Biochemist: The target is a DUSAM domain-containing protein from Haloferax, possibly just one domain of it. Where does the nanobody sit?

Structural biologist: On a mostly helical surface with both hydrophobic and charged side chains. All the structures and binding effects here are computed, not measured.

Biochemist: The target sequence is: MTDAVDLPVRVRDALTAAFGDAREAIRSGDTETARECTEKASRILQHKVPPSPLKEQLKHGLAAVERTVADEPLVASEYLRLMKQLLDE

The starting nanobody, numbered sequentially, is: QVQLQESGGGLVQAGGSLRLSCAASGSTSSILNMGWYRQAPGKEREFVAGIKSNGSTDYADSVKGRFTISRDNDTVYLQMNSLKPEDTAVYYCAAFTFSVSGSRPAQAYWGQGTQVTVSS

In silico complex, binder last:
């Protein structure tokens, strides 16, 4: 699997931090904070990441987090973890 | 659509070993990660081990060095060695998909669960 997107370090770090903060909020049972973190990540993705397979994967991953964060927090946490790993590849 | 079929659970004495299997079928090319999760009575389901499509693996600290996840085509295995009574749980296989171009949403798929009981 080859990602064609070259992200600035600041954008990669901002996305990684947002995903990590969302995971921490989920672990603390703070669903509202988790949603704020994923909304921040969505705005970064929309405005700072060019069209790419990586962008599409992250869009769908964030949608999965949104759908699951309240009722299936383990699934939401796993998608956040996987999205962090996609950024490191 | 992804279907998961699990096998390999059972009763074993402490210090023993078991090997779990999870066969994935259907739209398996969209699977980014497969893994094993477990749920003991009265506790929340927790991550055990995962393997990505590129072969990289990840483990919960509580099983590191004792459990090994591996993959052969669309079948994922969990080799569980040096089993302890605290490993007693229902073990679930999971697959996590990521789509490209919005044709399908990213989804988690779960197996039926297989009971592992470790007696002292």
């Amino acid at each position: 699997m080859t990602d064609a997107v070259d992200l600035p370090v600041r954008v990669r770090d901002a996305l990684t931090a947002a995903f990590g903060d969302a995971r921490e909020a989920i672990r603390s049972g703070d669903t509202e904070t988790a949603r704020e973190c994923t909304e921040k990540a969505s705005r970064i993705l929309q405005h700072k990441v060019p069209p790419s397979p990586l962008k599409e994967q992250l869009k769908h991953g964030l949608a999965a987090v949104e759908r699951t964060v309240a009722d299936e927090p383990l699934v939401a946490s796993e998608y956040l973890r996987l999205m962090k790993q996609l950024l490191d590849e | 659509q992804v279907q998961l079929q699990e096998s390999g659970g059972g009763l074993v004495q402490a210090g023993g070993s078991l090997r779990l299997s999870c066969a994935a079928s259907g739209s398996t090319s969209s699977i980014l990660n497969m893994g094993w999760y477990r749920q003991a009575p009265g506790k929340e389901r927790e991550f055990v081990a995962g393997i990505k499509s590129n072969g990289s693996t990840d483990y919960a600290d509580s099983v590191k060095g004792r459990f090994t996840i591996s993959r052969d085509n669309d079948t994922v295995y969990l080799q569980m060695n040096s089993l302890k009574p605290e490993d007693t749980a229902v073990y679930y296989c999971a697959a996590f998909t990521f789509s490209v171009s919005g044709s399908r949403p990213a989804q988690a798929y779960w197996g039926q669960g297989t009971q592992v009981t470790v007696s002292s």

What about aspartate in place of the binder's Lys52, threonine in place of Ser99 and tyrosine in place of Gly102?

Structural biologist: A large predicted loss. In the parent, our best design so far, Lys52 forms a salt bridge with target Glu89, and the other two hydrogen-bond through backbone to target His60. Aspartate might repel Glu89, but the variant has no reliable placement, and no mutation can be singled out.

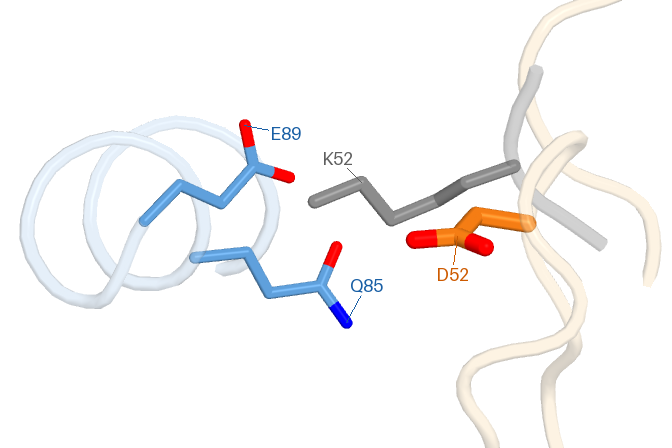
Aspartate in place of Lys52 by target Gln85 and Glu89, with the old side chain gray, the new orange and target residues blue. Here and below, any dashes link polar atoms that lie close in one sampled model; the text follows the consensus of the predictions, so the two can differ.

Biochemist: Lysine in place of Phe98, arginine in place of Ser99 and glutamate in place of Gly102?

Structural biologist: The predicted loss is large, and the docking uncertain. Phe98, in CDR3, lies against target Gln57, Tyr79, Leu82, Met83 and Leu86. Charge probably suits that largely hydrophobic patch poorly, though the other mutations may contribute.

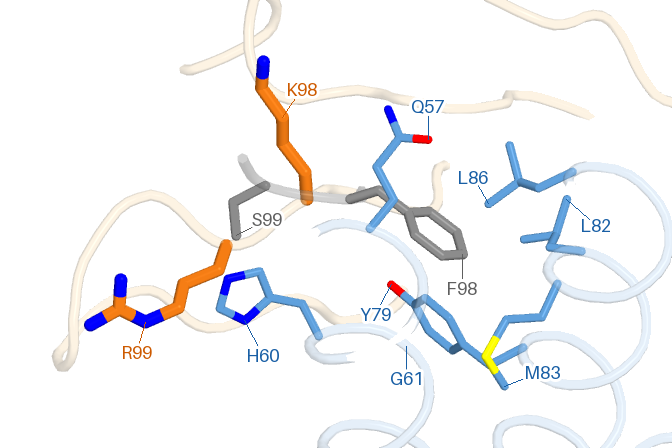
Lysine in place of Phe98 and arginine in place of Ser99, with target His60, Tyr79 and Met83.

Biochemist: Glutamine in place of Asn33, glutamate in place of Asp58 and leucine in place of Gly102?

Structural biologist: That gives a predicted loss. Residue 33 still touches target Leu82, and 58 still pairs with target Arg81. Leu102 only grazes the target, without glycine's backbone bond to His60, which may be part of the cost.

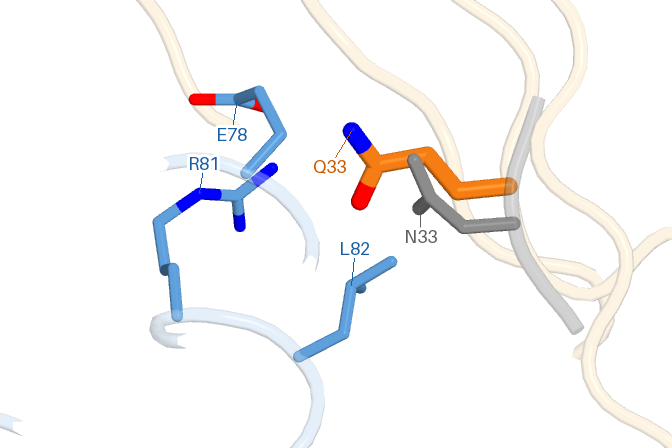
Glutamine in place of Asn33, near target Glu78, Arg81 and Leu82.

Biochemist: Arginine in place of Lys52?

Structural biologist: A predicted gain, so this becomes the parent. In CDR2, arginine keeps the salt bridge to target Glu89, and its broader tip also rests on Leu82 and Gln85, plausibly improving the fit. Binder Asp58 picks up a hydrogen bond to Gln85.

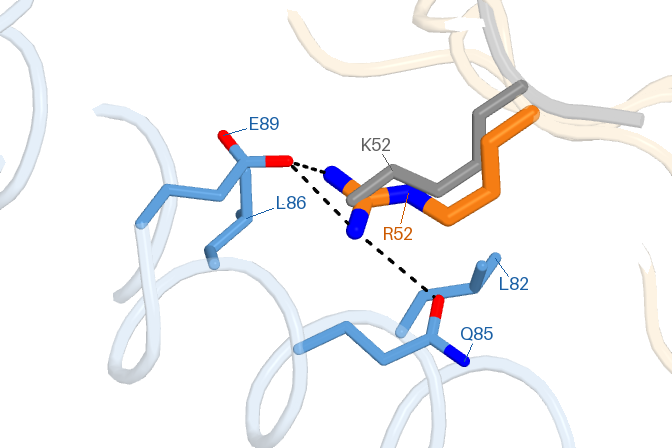
Arginine in place of Lys52, with target Leu82, Gln85 and Glu89.

Biochemist: Valine in place of Phe96?

Structural biologist: It brings a large predicted loss. The CDR3 ring covers target Val75, Glu78, Tyr79 and Leu82. Valine is presumably too short to span them, and no dependable complex emerges.

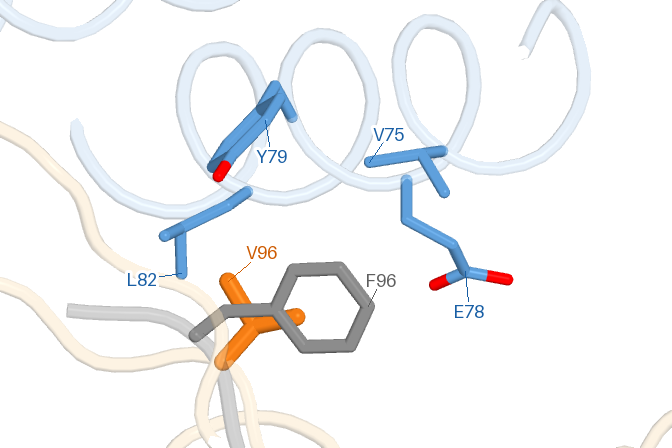
Valine in place of Phe96, with target Val75, Glu78, Tyr79 and Leu82.

Biochemist: Tyrosine in place of Leu32?

Structural biologist: We get a predicted gain, and carry it forward. The CDR1 leucine meets only target Leu86. Tyrosine extends to Leu82 and Glu89 and hydrogen-bonds to the latter, so a ring with a polar tip seems to suit this mixed surface.

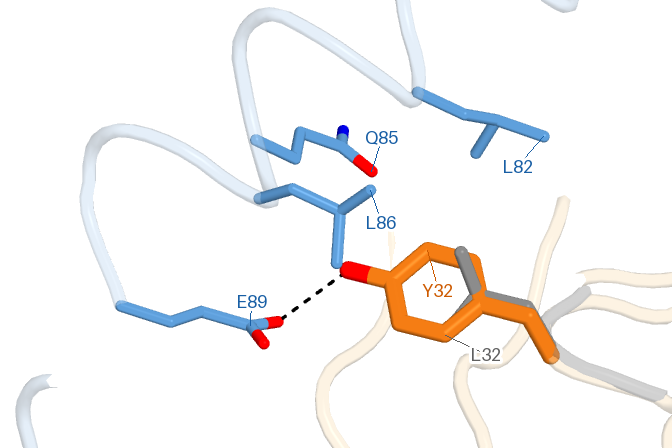
Tyrosine in place of Leu32, with target Leu82, Leu86 and Glu89.

Biochemist: Aspartate in place of Arg104?

Structural biologist: Essentially no predicted change, so the parent stays. The CDR3 arginine just brushes target His60, while aspartate makes a backbone hydrogen bond to it. Charge seems to matter little here.

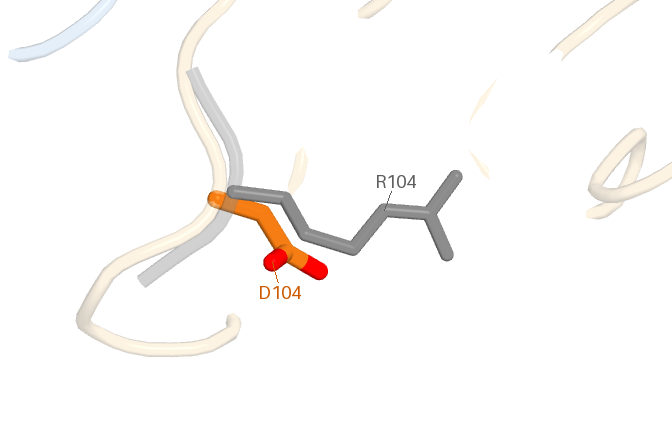
Aspartate in place of Arg104, with no target residue close enough to draw.

Biochemist: Tyrosine in place of Phe98?

Structural biologist: The result is a large predicted loss, with no trustworthy binding position. Phenylalanine nestles among target Gly61, Tyr79, Met83 and their neighbors. I infer that the added hydroxyl lacks either room or a polar partner.

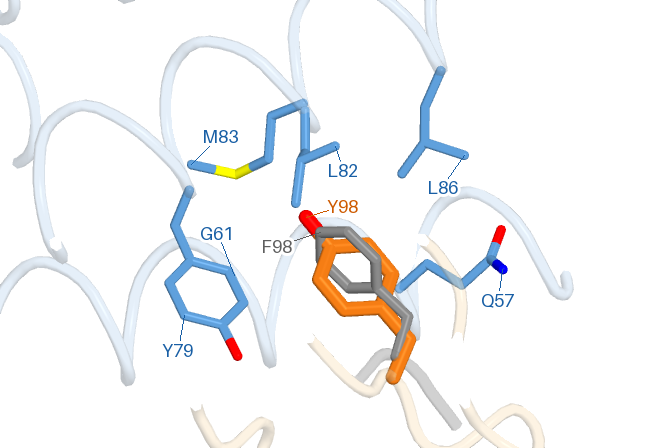
Tyrosine in place of Phe98, with target Gly61, Tyr79 and Met83.

Biochemist: Phenylalanine in place of Ala108?

Structural biologist: A predicted loss. The ring keeps alanine's contact with target Val75 and adds packing and a backbone bond with Tyr79. But binder Thr97 and Ser99 lose their backbone bonds to Tyr79 and His60, respectively, suggesting that the bulk displaces CDR3.

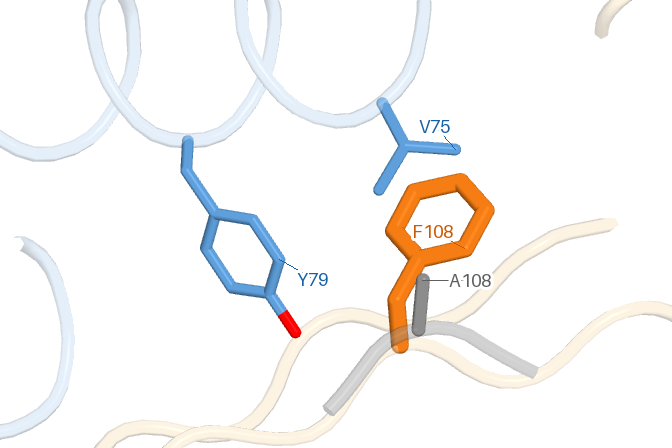
Phenylalanine in place of Ala108, beside target Val75 and Tyr79.

Biochemist: Glutamate in place of Tyr32, tyrosine in place of Gly102 and leucine in place of Arg104?

Structural biologist: Together they cause a large predicted loss. Glu32 has no lasting hold where tyrosine engaged target Leu82, Leu86 and Glu89, while 102 and 104 remain peripheral. Losing the ring and putting an acid near Glu89 is a likely cause, though not an isolated one.

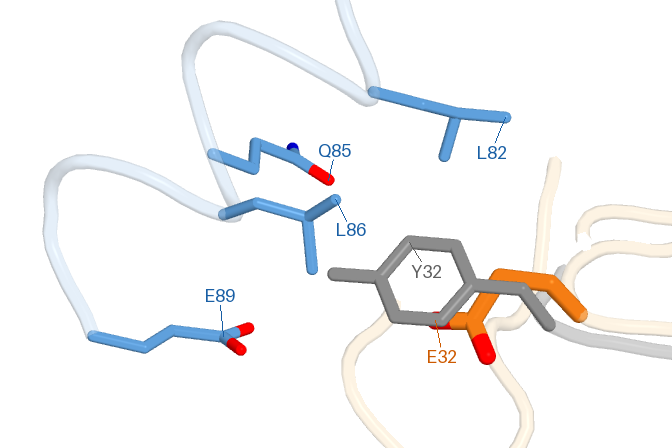
Glutamate in place of Tyr32, with target Leu82, Leu86 and Glu89.

Biochemist: Glutamate in place of Asn33, glycine in place of Ser99 and glutamate in place of Arg104?

Structural biologist: This variant shows a predicted gain and becomes the parent. Glu33 stays on target Leu82 and adds a salt bridge to Arg81, despite lying near the like-charged Glu78. Gly99 gives up serine's backbone bond to target His60, while Glu104 and Phe98 gain such bonds. The salt bridge may help, but credit belongs to the set.

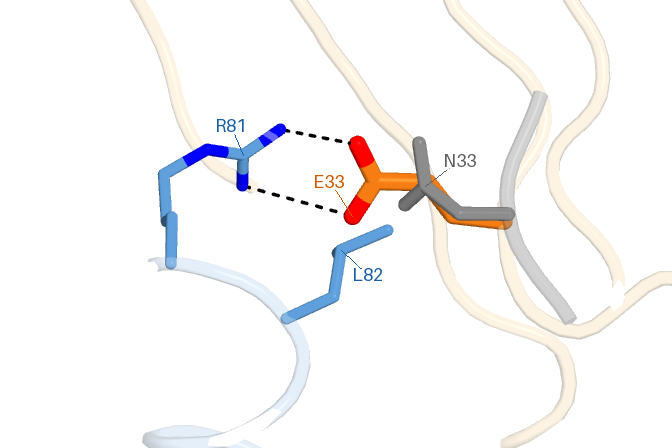
Glutamate in place of Asn33, beside target Arg81 and Leu82.

Biochemist: Methionine in place of Ala106?

Structural biologist: The prediction is a large loss. Methionine keeps alanine's backbone bond to target Arg67 and its contact with Tyr79, but trades His60 for Leu82. Binder Thr97 and Phe98 lose their backbone bonds to the target, so the longer side chain probably crowds CDR3.

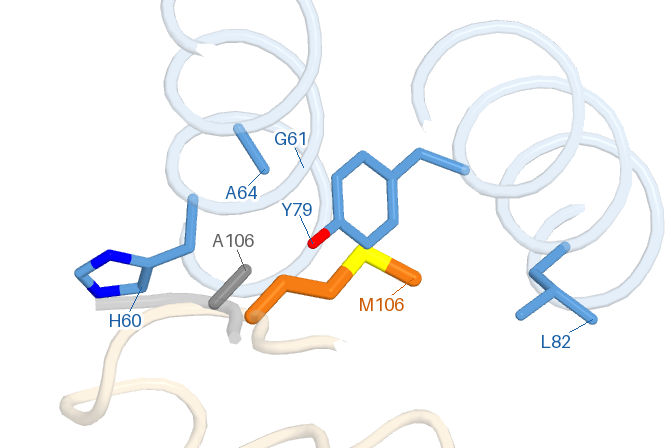
Methionine in place of Ala106, with target His60, Tyr79 and Leu82.

Biochemist: Lysine in place of Tyr32?

Structural biologist: A large predicted loss follows. Lysine forms a salt bridge with target Glu89 and still touches Leu86, but loses tyrosine's packing against Leu82 and Glu89. Opposite charge apparently cannot replace the ring's coverage.

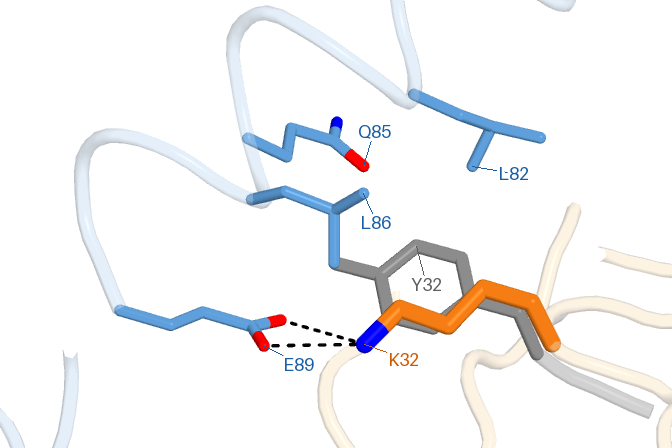
Lysine in place of Tyr32, with target Leu82, Leu86 and Glu89.

Biochemist: Alanine in place of Phe98?

Structural biologist: That means a large predicted loss. Alanine only skims target His60, leaving the patch around Tyr79, Leu82 and Met83 unfilled. A methyl group seems far too small.

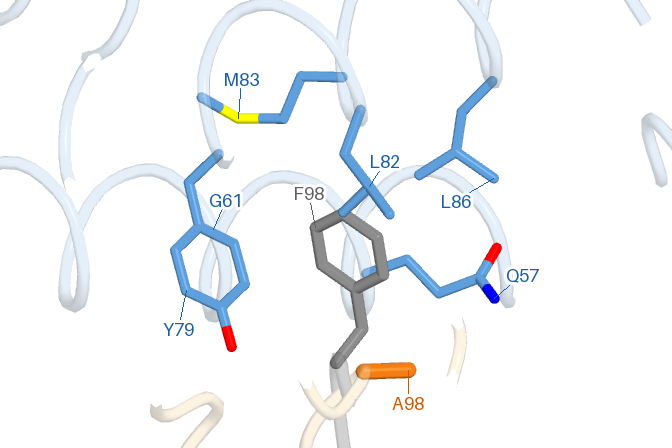
Alanine in place of Phe98, with target Tyr79, Leu82 and Met83.

Biochemist: Methionine in place of Phe98?

Structural biologist: Predicted binding is about unchanged, and the parent keeps phenylalanine. Methionine retains the packing except against target Leu86, and the backbone bond moves from His60 to Gln57. Nonpolar bulk that fits appears to matter more than aromaticity.

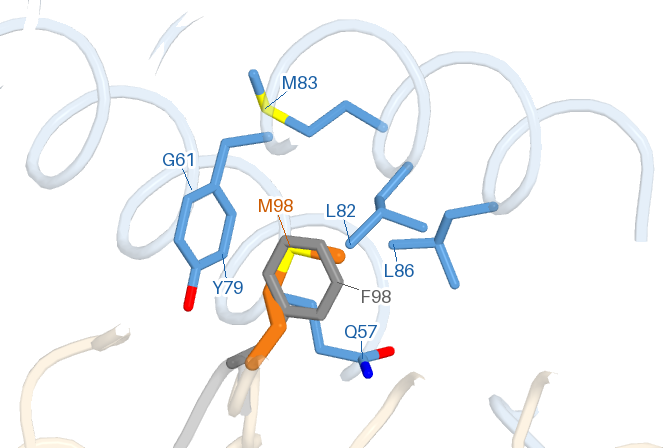
Methionine in place of Phe98, with target Gln57, Tyr79, Met83 and Leu86.

Biochemist: Lysine in place of Phe96?

Structural biologist: There is a large predicted loss, without a credible docked arrangement. Phenylalanine lies on target Glu78, Tyr79 and Leu82. Even with that acid nearby, lysine fares poorly, as valine did, suggesting a need for a broad hydrophobic face.

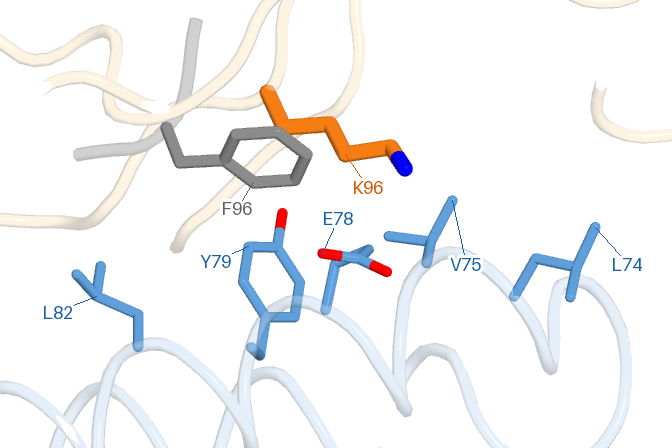
Lysine in place of Phe96, with target Glu78, Tyr79 and Leu82.

Biochemist: Which design comes out best?

Structural biologist: The one carrying Tyr32, Glu33, Arg52, Gly99 and Glu104, a large predicted gain over the start with a confidently modelled interface: QVQLQESGGGLVQAGGSLRLSCAASGSTSSIYEMGWYRQAPGKEREFVAGIRSNGSTDYADSVKGRFTISRDNDTVYLQMNSLKPEDTAVYYCAAFTFGVSGSEPAQAYWGQGTQVTVSS

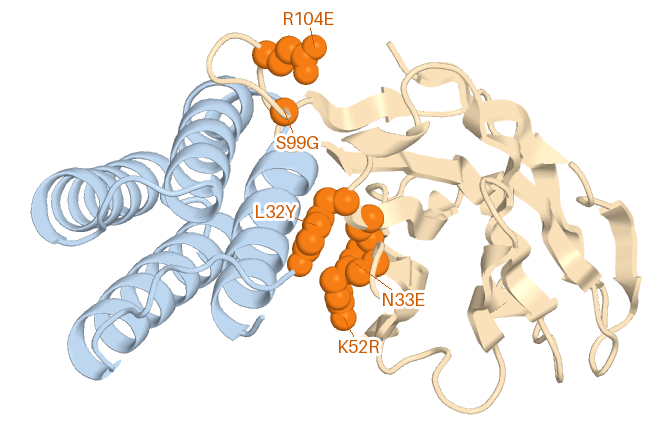
The final complex, target pale blue and binder pale orange, with side chains that differ from the start as orange spheres.

Biochemist: So what does this target want from a binder?

Structural biologist: The predictions favor a hydrophobic core, with binder Phe96 and Phe98 over target Tyr79 and Leu82, and methionine tolerated at 98. They favor tyrosine at 32, reaching target Leu86 and Glu89, and arginine at 52, which ends up against Gln85. Binder Glu33 and Asp58 pair with target Arg81, though neither is tested alone. Framework Tyr37, Arg45 and Trp110 cover target Leu74 and Val75 throughout the start and finish.

The predictions argue against small or polar replacements at 96 and 98, charge at 32, and bulk at 106 or 108, where alanine seems to let CDR3 keep its backbone bonds to target His60 and Tyr79.